# Side-chain choices in a minibinder for the SseB C-terminal domain

The target was a bacterial protein, the enhanced serine sensitivity protein SseB C-terminal domain-containing protein.

Target sequence: MHVGLCPPSVPTDALVPALQALFTREPAVRAAYLVEMHRGAERSDVSLMLTLAVTKGSEERLVQLTSLELNSLSPPPAMAVSMTCVSPDAPPPEYCHHGIQFYGT

Starting binder sequence: MKSFYFSISYDGVIIAFIISAEQLSKFFGINSKDALKNLDKVEIEEESDNFVVFKFSFKNGTSKEVLALKDGDKEFLTDISKKDFRELD

Co-folded model of the target and the binder:
């Protein structure tokens, strides 16, 4: 199976500002990244991967808060969103370089 | 409109999936309010060094695969608990 990675191909003008506002209120979030994943050549098999650099112990809470924020979006996200948490004290995963960093520096 | 939150945990990493009511209807043929009640199991369909494919199976016989990216050589548990799935308020 072949996996392709690219910047988001769907509008992020509701998603990104909403999450930036949330993360400004949540000190545990140090950075956030978004990459689009394609499985094979089929565009119907796409999803977004949201990677959160969060302090240890805050993972489940921040995933829940982020999920609630995504659930409040109008329109809702155009594709499935997968989330993972990584340590803020290590370099971001290499796959993040194929997308965007939309929070933190 | 509601989106359903799905989370898994392995080796200290939490991966969660948010699927809108429209995407659930499109992919699973069930409406959003029945999705969690109809979830039968989640299993690892495929795993490599860089990604994992999760298979969500529903009681009406449908299934969908969800791709998640890995950070390095981490092992996933093959038996994912339904307790990790929650309906959003």
């Amino acid at each position: 199976m072949h996996v392709g990675l690219c910047p988001p191909s769907v509008p992020t003008d509701a998603l990104v500002p909403a999450l930036q506002a949330l993360f400004t209120r949540e000190p545990a979030v140090r950075a956030a990244y978004l990459v689009e994943m394609h499985r094979g050549a089929e565009r119907s098999d796409v999803s977004l991967m949201l990677t959160l650099a969060v302090t240890k112990g805050s993972e489940e809470r921040l995933v829940q808060l982020t999920s609630l924020e995504l659930n409040s979006l109008s329109p809702p996200p155009a594709m499935a969103v997968s989330m993972t948490c990584v340590s803020p004290d290590a370099p971001p995963p290499e796959y993040c370089h194929h997308g965007i960093q939309f929070y933190g520096t | 409109m509601k989106s359903f939150y799905f989370s898994i945990s392995y080796d200290g990493v939490i991966i969660a999936f948010i699927i809108s009511a429209e995407q659930l209807s499109k992919f699973f043929g069930i409406n959003s309010k029945d999705a969690l009640k109809n979830l039968d199991k989640v299993e690892i369909e495929e795993e490599s060094d860089n990604f994992v494919v999760f298979k969500f199976s529903f009681k009406n016989g449908t299934s969908k695969e969800v791709l998640a990216l890995k950070d390095g050589d981490k092992e996933f548990l093959t038996d994912i608990s339904k307790k990790d799935f929650r309906e959003l308020d």

Every structure and binding outcome below is a prediction from a modelled interface, not a measurement.

## The binder's strands and chain ends

Round 1 changed R to Y at position 86, in the binder's sixth strand, and was predicted to make the binder inferior to the parent (the best design so far, here the starting sequence). An aromatic ring replaced a positive charge, but neither version could be placed reliably on the target, so no contact explained the decline.

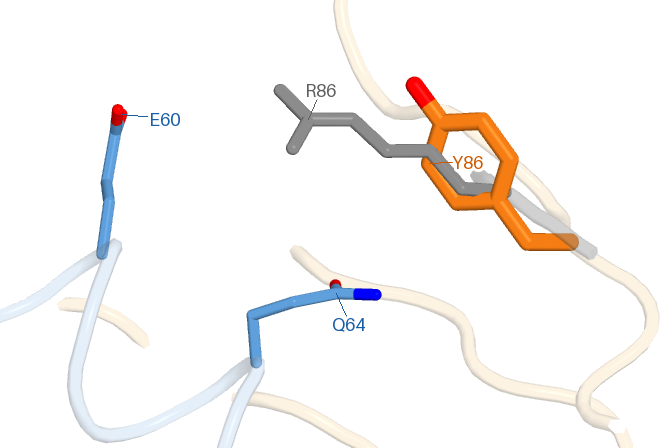
R to Y at binder position 86 with target E60 and Q64, showing the old side chain in gray, the new one in orange and target residues in blue. Here and below, any dashes link polar atoms that lie close in one sampled model; only those that persist from model to model count as bonds in the text.

In round 2, L to M at position 88, in the binder's C-terminal loop, yielded predicted binding equivalent to the parent's. The substitution kept the side chain hydrophobic while making it more flexible. The binding pose remained uncertain, and L88 stayed.

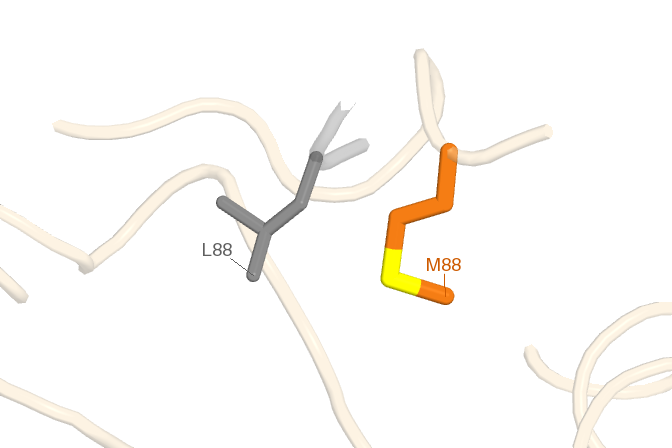
L to M at binder position 88, with the old binder laid onto the new pose and no target residue close enough to draw.

For round 3, which paired I to L at position 14 in the binder's second strand with L to K at position 88, predicted binding was lower. One substitution moved a side-chain branch and the other added a charge. Without a trustworthy pose, neither could be singled out.

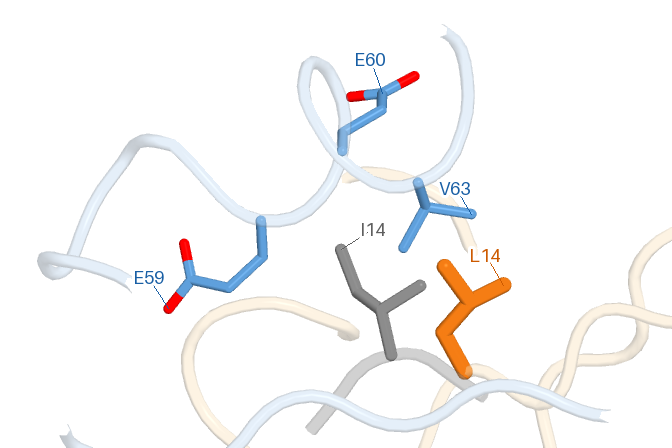
I to L at binder position 14, with target E59, E60 and V63.

The round 4 variant, E to W at position 65 in the binder's fifth strand, was predicted to underperform the parent. A bulky ring replaced an acid, but the docking was too uncertain before and after to show why that mattered.

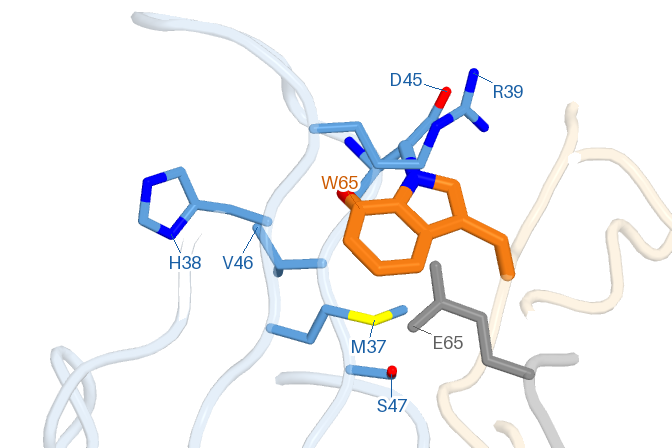
E to W at binder position 65, with the old binder laid onto the new pose beside target M37, R39 and D45.

Round 5 changed L to E at position 67 of the same strand, making the binder inferior to the parent in the prediction. A charge is generally costly to bury where a hydrophobic group once sat, although no dependable pose was available to support that explanation.

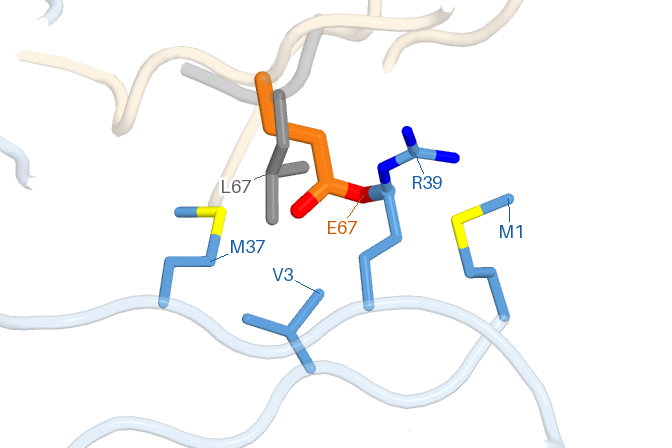
L to E at binder position 67, with target M1, V3, M37 and R39.

In round 6, S to K at position 3, in the binder's N-terminal loop, gave computed binding equivalent to the parent's. The longer, positively charged side chain left the binder's placement unresolved and was not kept.

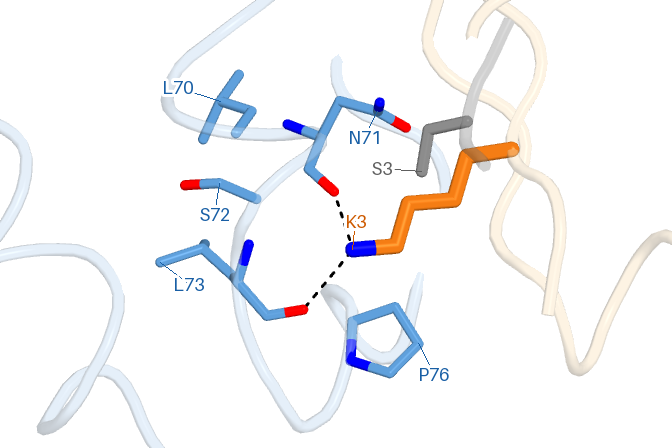
S to K at binder position 3, with target L70, N71 and P76.

For round 7, combining F to M at position 17 in the binder's second strand with E to L at position 46 in its third, expected binding was lower. The pair removed a ring and a charge together, and there were no reliable contacts to tell their effects apart.

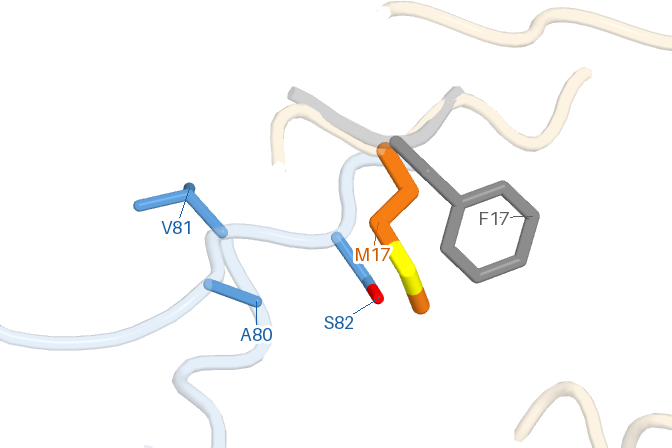
F to M at binder position 17, with target A80, V81 and S82.

The round 8 variant, Y to N at position 5 in the binder's first strand, paralleled the parent in predicted binding. Both still lacked a convincing pose, so the tie said little about the ring's value in a properly seated binder. The starting sequence remained the parent.

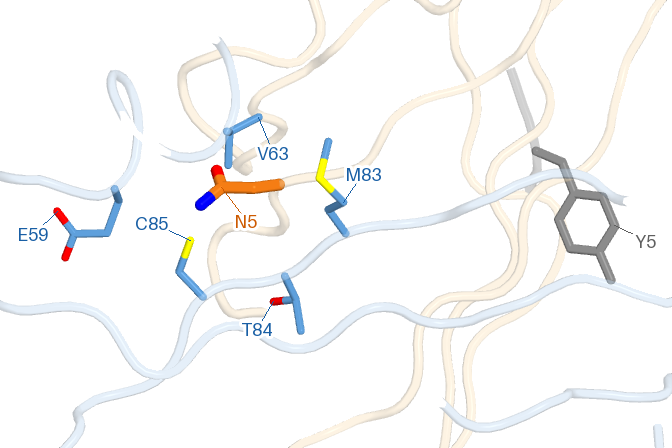
Y to N at binder position 5, with the old binder laid onto the new pose beside target E59, V63 and M83.

## The binder's helix and the surrounding sheet

Round 9 changed Q to W at position 23, in the binder's first helix, and was predicted to make the binder superior to the parent. The design now had a credible pose, yet W23 itself made no consistent contact with the target. Direct contacts therefore did not explain the gain, and the large hydrophobic ring may have acted indirectly. This variant became the parent.

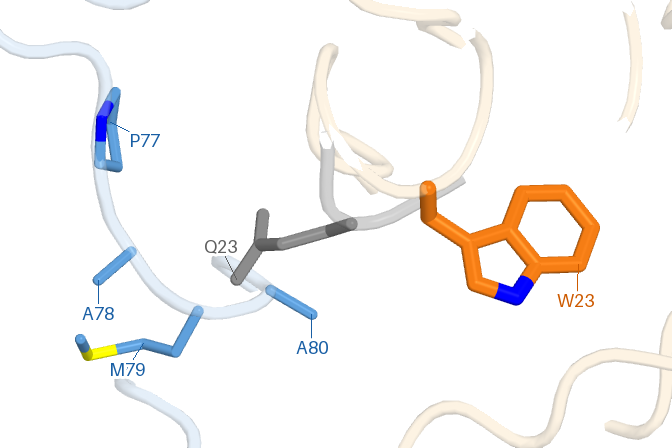
Q to W at binder position 23, with target P77, A78, M79 and A80.

In round 10, F to I at position 51 in the binder's fourth strand, together with D to T at its terminal position 89, yielded a looser predicted binder. In the parent, F51 had rested against target M1 and V3, while D89 only grazed target N71. The variant could no longer be docked with confidence. Reduced hydrophobic coverage of the target's N-terminus was a plausible cause, but the two substitutions were not tested separately.

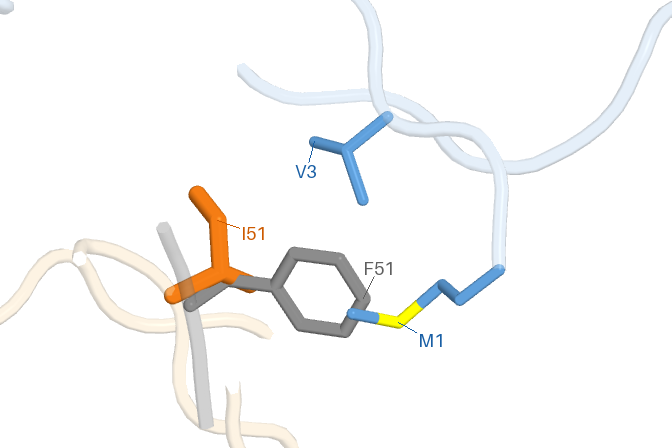
F to I at binder position 51, with target M1 and V3.

For round 11, which joined F to L at position 6 in the binder's first strand with I to F at position 18 in its second, predicted binding was much higher. Position 6 had no lasting target contact in either form. Binder I18 had lain against target S67 and M83, whereas F18 reached target S67, L70, N71, P77 and V81 and kept the backbone hydrogen bond to V81.

Elsewhere, binder Y5 met target Q64, binder A16 met target V63, and binder S7 formed a hydrogen bond to target E60, while binder S3 lost a backbone hydrogen bond to target N71. The ring probably filled the space between the target's helix, loop and strand more completely, although the paired change left the credit unassigned. Both substitutions were carried forward.

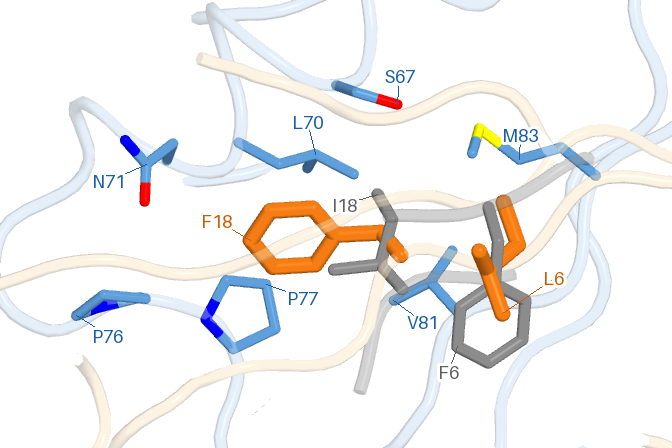
I to F at binder position 18 and F to L at position 6, with target S67, L70, N71, P77 and V81.

The round 12 variant, W to L at position 23, was predicted to parallel the parent. By this stage, binder W23 lay across target A78, M79 and A80, and leucine retained M79 and A80. Binder S20 gained contact with target P76, but binder Y5 lost target Q64, and binder D84 came near the like charge of target E60. A smaller hydrophobic group apparently sufficed on this loop, but offered no reason to replace W23.

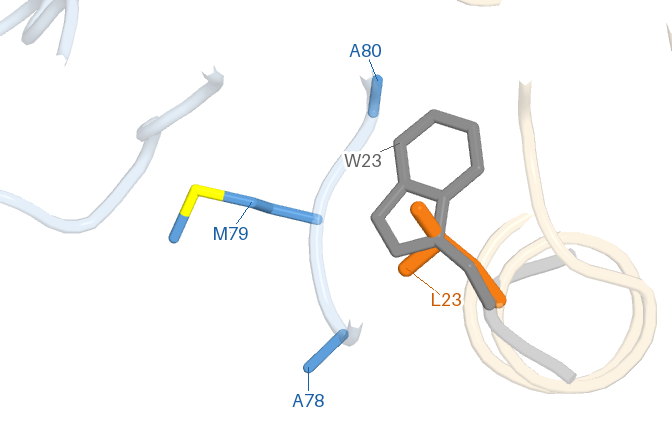
W to L at binder position 23, with target A78, M79 and A80.

## The central strands and their flanking contacts

Round 13 combined I to R at position 14 with F to I at position 18 and made the binder far inferior to the parent in the prediction. Binder I14 had nestled against target E59, E60 and C85, with a backbone hydrogen bond to target T84, while F18 had occupied the site around target L70 and P77. No reliable pose survived. Arginine might have seemed a match for the nearby glutamates, but any such benefit failed to rescue the pair. Isoleucine at 18 had supported a pose earlier, which cast suspicion on R14 without isolating it.

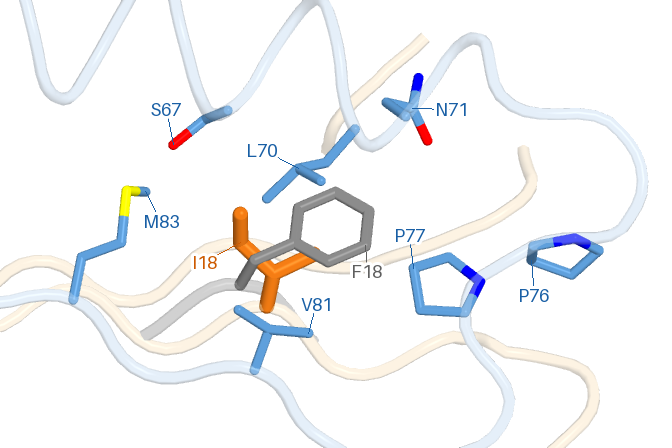
F to I at binder position 18, with target S67, L70, N71, P77 and V81.

In round 14, L to F at position 69, in the binder's fifth strand, yielded a looser modelled binder. Both side chains touched target L5, M37, M49 and Y95, but the variant lost the contact between binder D71 and target P93. The larger, stiffer ring gained no new partners and may have displaced the adjoining loop. This hydrophobic patch seemed better matched by leucine, which stayed.

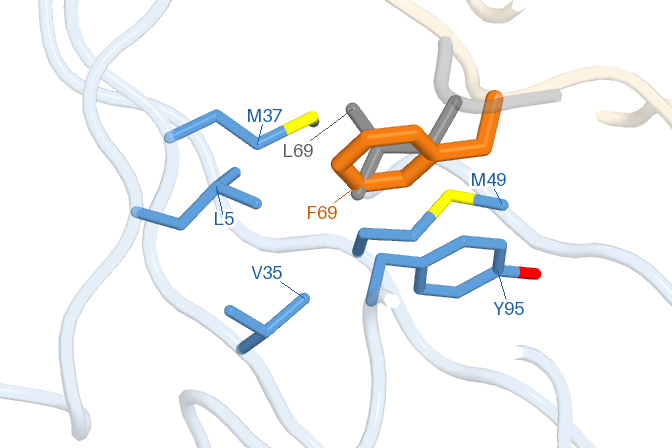
L to F at binder position 69, with target L5, M37, M49 and Y95.

For round 15, pairing S to A at position 3 with L to V at position 88, predicted binding was steady. Binder S3 had hydrogen-bonded to target N71, which alanine, lacking a hydroxyl, only brushed. Binder V88 kept leucine's contacts with target S67 and L68 and added N71. The effects may have cancelled, or both may have been small, and neither substitution was adopted.

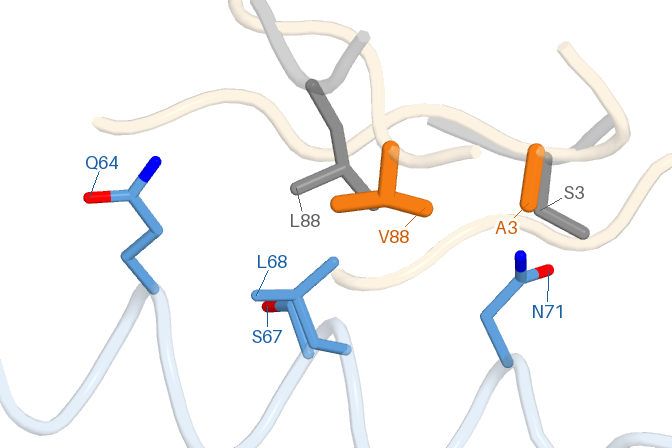
L to V at binder position 88 and S to A at position 3, with target Q64, S67, L68 and N71.

The round 16 variant, S to H at position 7 with F to D at position 17, was predicted to underperform the parent by a wide margin. Binder S7 had hydrogen-bonded to target E60, and binder F17 had leaned on target S82. The variant had no dependable placement. Histidine may have been too large for serine's spot, or aspartate may have put an unpaired charge in the interface, but the round could not distinguish these possibilities.

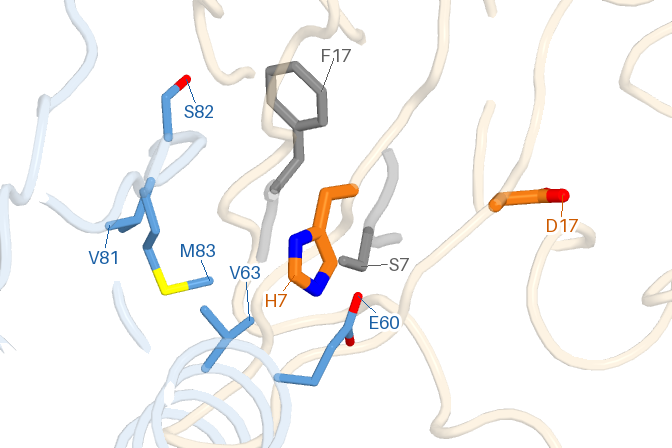
F to D at binder position 17 and S to H at position 7, with the variant laid onto the earlier pose beside target E60 and S82.

## The helix and second strand along target residues 77 to 83

Round 17 changed W to F at position 23 and left the binder on par with the parent in predicted binding. Where tryptophan had covered target A78, M79 and A80, phenylalanine only skimmed A78 and M79, while binder I14 picked up target V63. Together with the leucine result, this suggested that close packing at position 23 was not critical. W23 was retained.

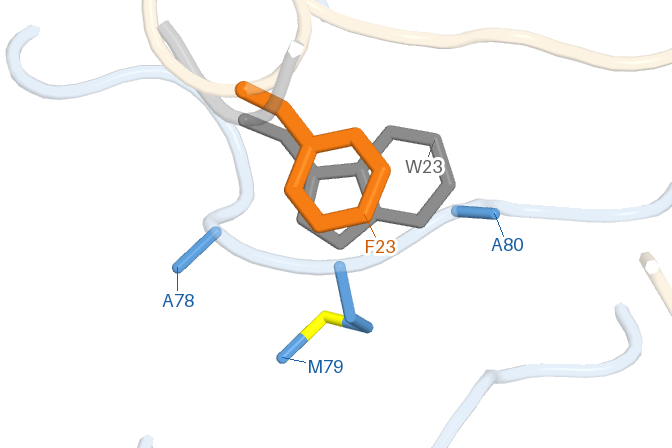
W to F at binder position 23, with target A78, M79 and A80.

In round 18, F to T at position 17 yielded a much tighter predicted binder. Phenylalanine had simply pressed against target S82, whereas threonine formed a hydrogen bond with it. A small, neutral hydroxyl group probably suited this polar partner better, and threonine's branched shape also favors strands. Methionine and aspartate had appeared here only in paired substitutions, so their own effects remained unknown. T17 entered the parent.

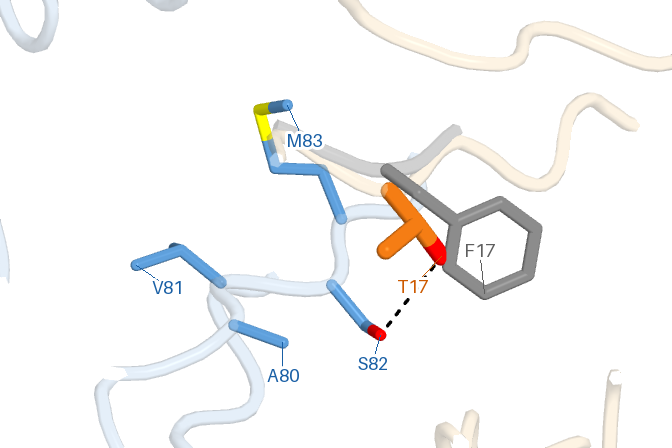
F to T at binder position 17, with target A80, V81, S82 and M83.

For round 19, F to Q at position 18, predicted binding was much lower. Glutamine preserved the backbone hydrogen bond to target V81 but lost the ring's packing against target S67, L70, N71, P77 and V81. Binder Y5 also lost target V63 and Q64, and binder S7 lost its bond to target E60, although binder V53 gained target M1. The ring apparently helped seat the neighboring strand as well as filling its own site, so F18 stayed.

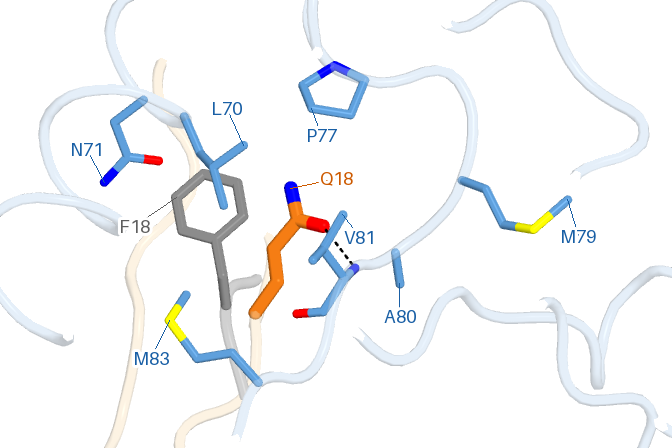
F to Q at binder position 18, with target L70, N71, P77 and V81.

## The whole interface

The best design came from round 18 and carried F to L at position 6, F to T at 17, I to F at 18 and Q to W at 23. It had a confidently modelled interface and was predicted to bind far better than the start.

Final binder sequence: MKSFYLSISYDGVIIATFISAEWLSKFFGINSKDALKNLDKVEIEEESDNFVVFKFSFKNGTSKEVLALKDGDKEFLTDISKKDFRELD

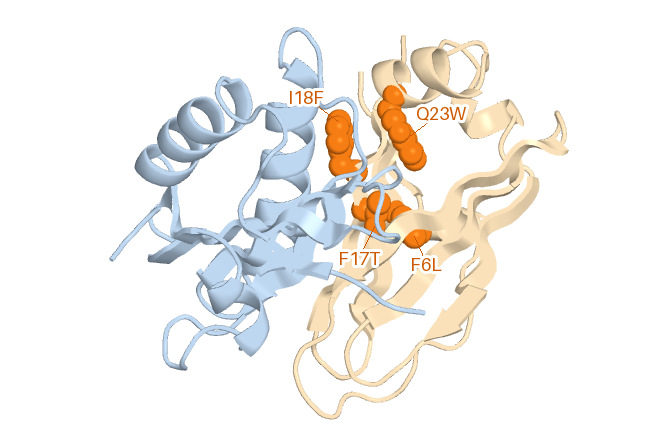
The final complex, with the target in pale blue, the binder in pale orange and side chains that differ from the start as orange spheres.

The predictions favored an interface built around the binder's second strand, with the backbones of binder A16 and F18 bonded to target M83 and V81. Neighboring positions called for different chemistry: a small hydroxyl-bearing residue at 17 for target S82, and an aromatic ring at 18 for the site around target L70 and P77. Binder I14 supplied packing near target C85, while binder Y5 and S7 engaged the target helix at V63, Q64 and E60. At binder position 23, W, L and F served about equally.

On the other flank, the favored design placed hydrophobic binder F51 and L67 against target V3, and L69 against target L5, M37, M49 and Y95. Binder K64 and E65 formed salt bridges with target D45 and R39, respectively. Replacing binder E65 with W or L67 with E had lowered predicted binding, consistent with these roles, though both were tried before the pose was established.

The predictions argued most directly against glutamine at binder position 18, phenylalanine at 17 and extra bulk at 69. Evidence against R14, D17, H7 and I51 was less certain because each came with another substitution. Overall, they favored preserving the strand pairing, fitting hydrophobic side chains to the space available, and giving target S82 a neutral hydrogen-bonding partner.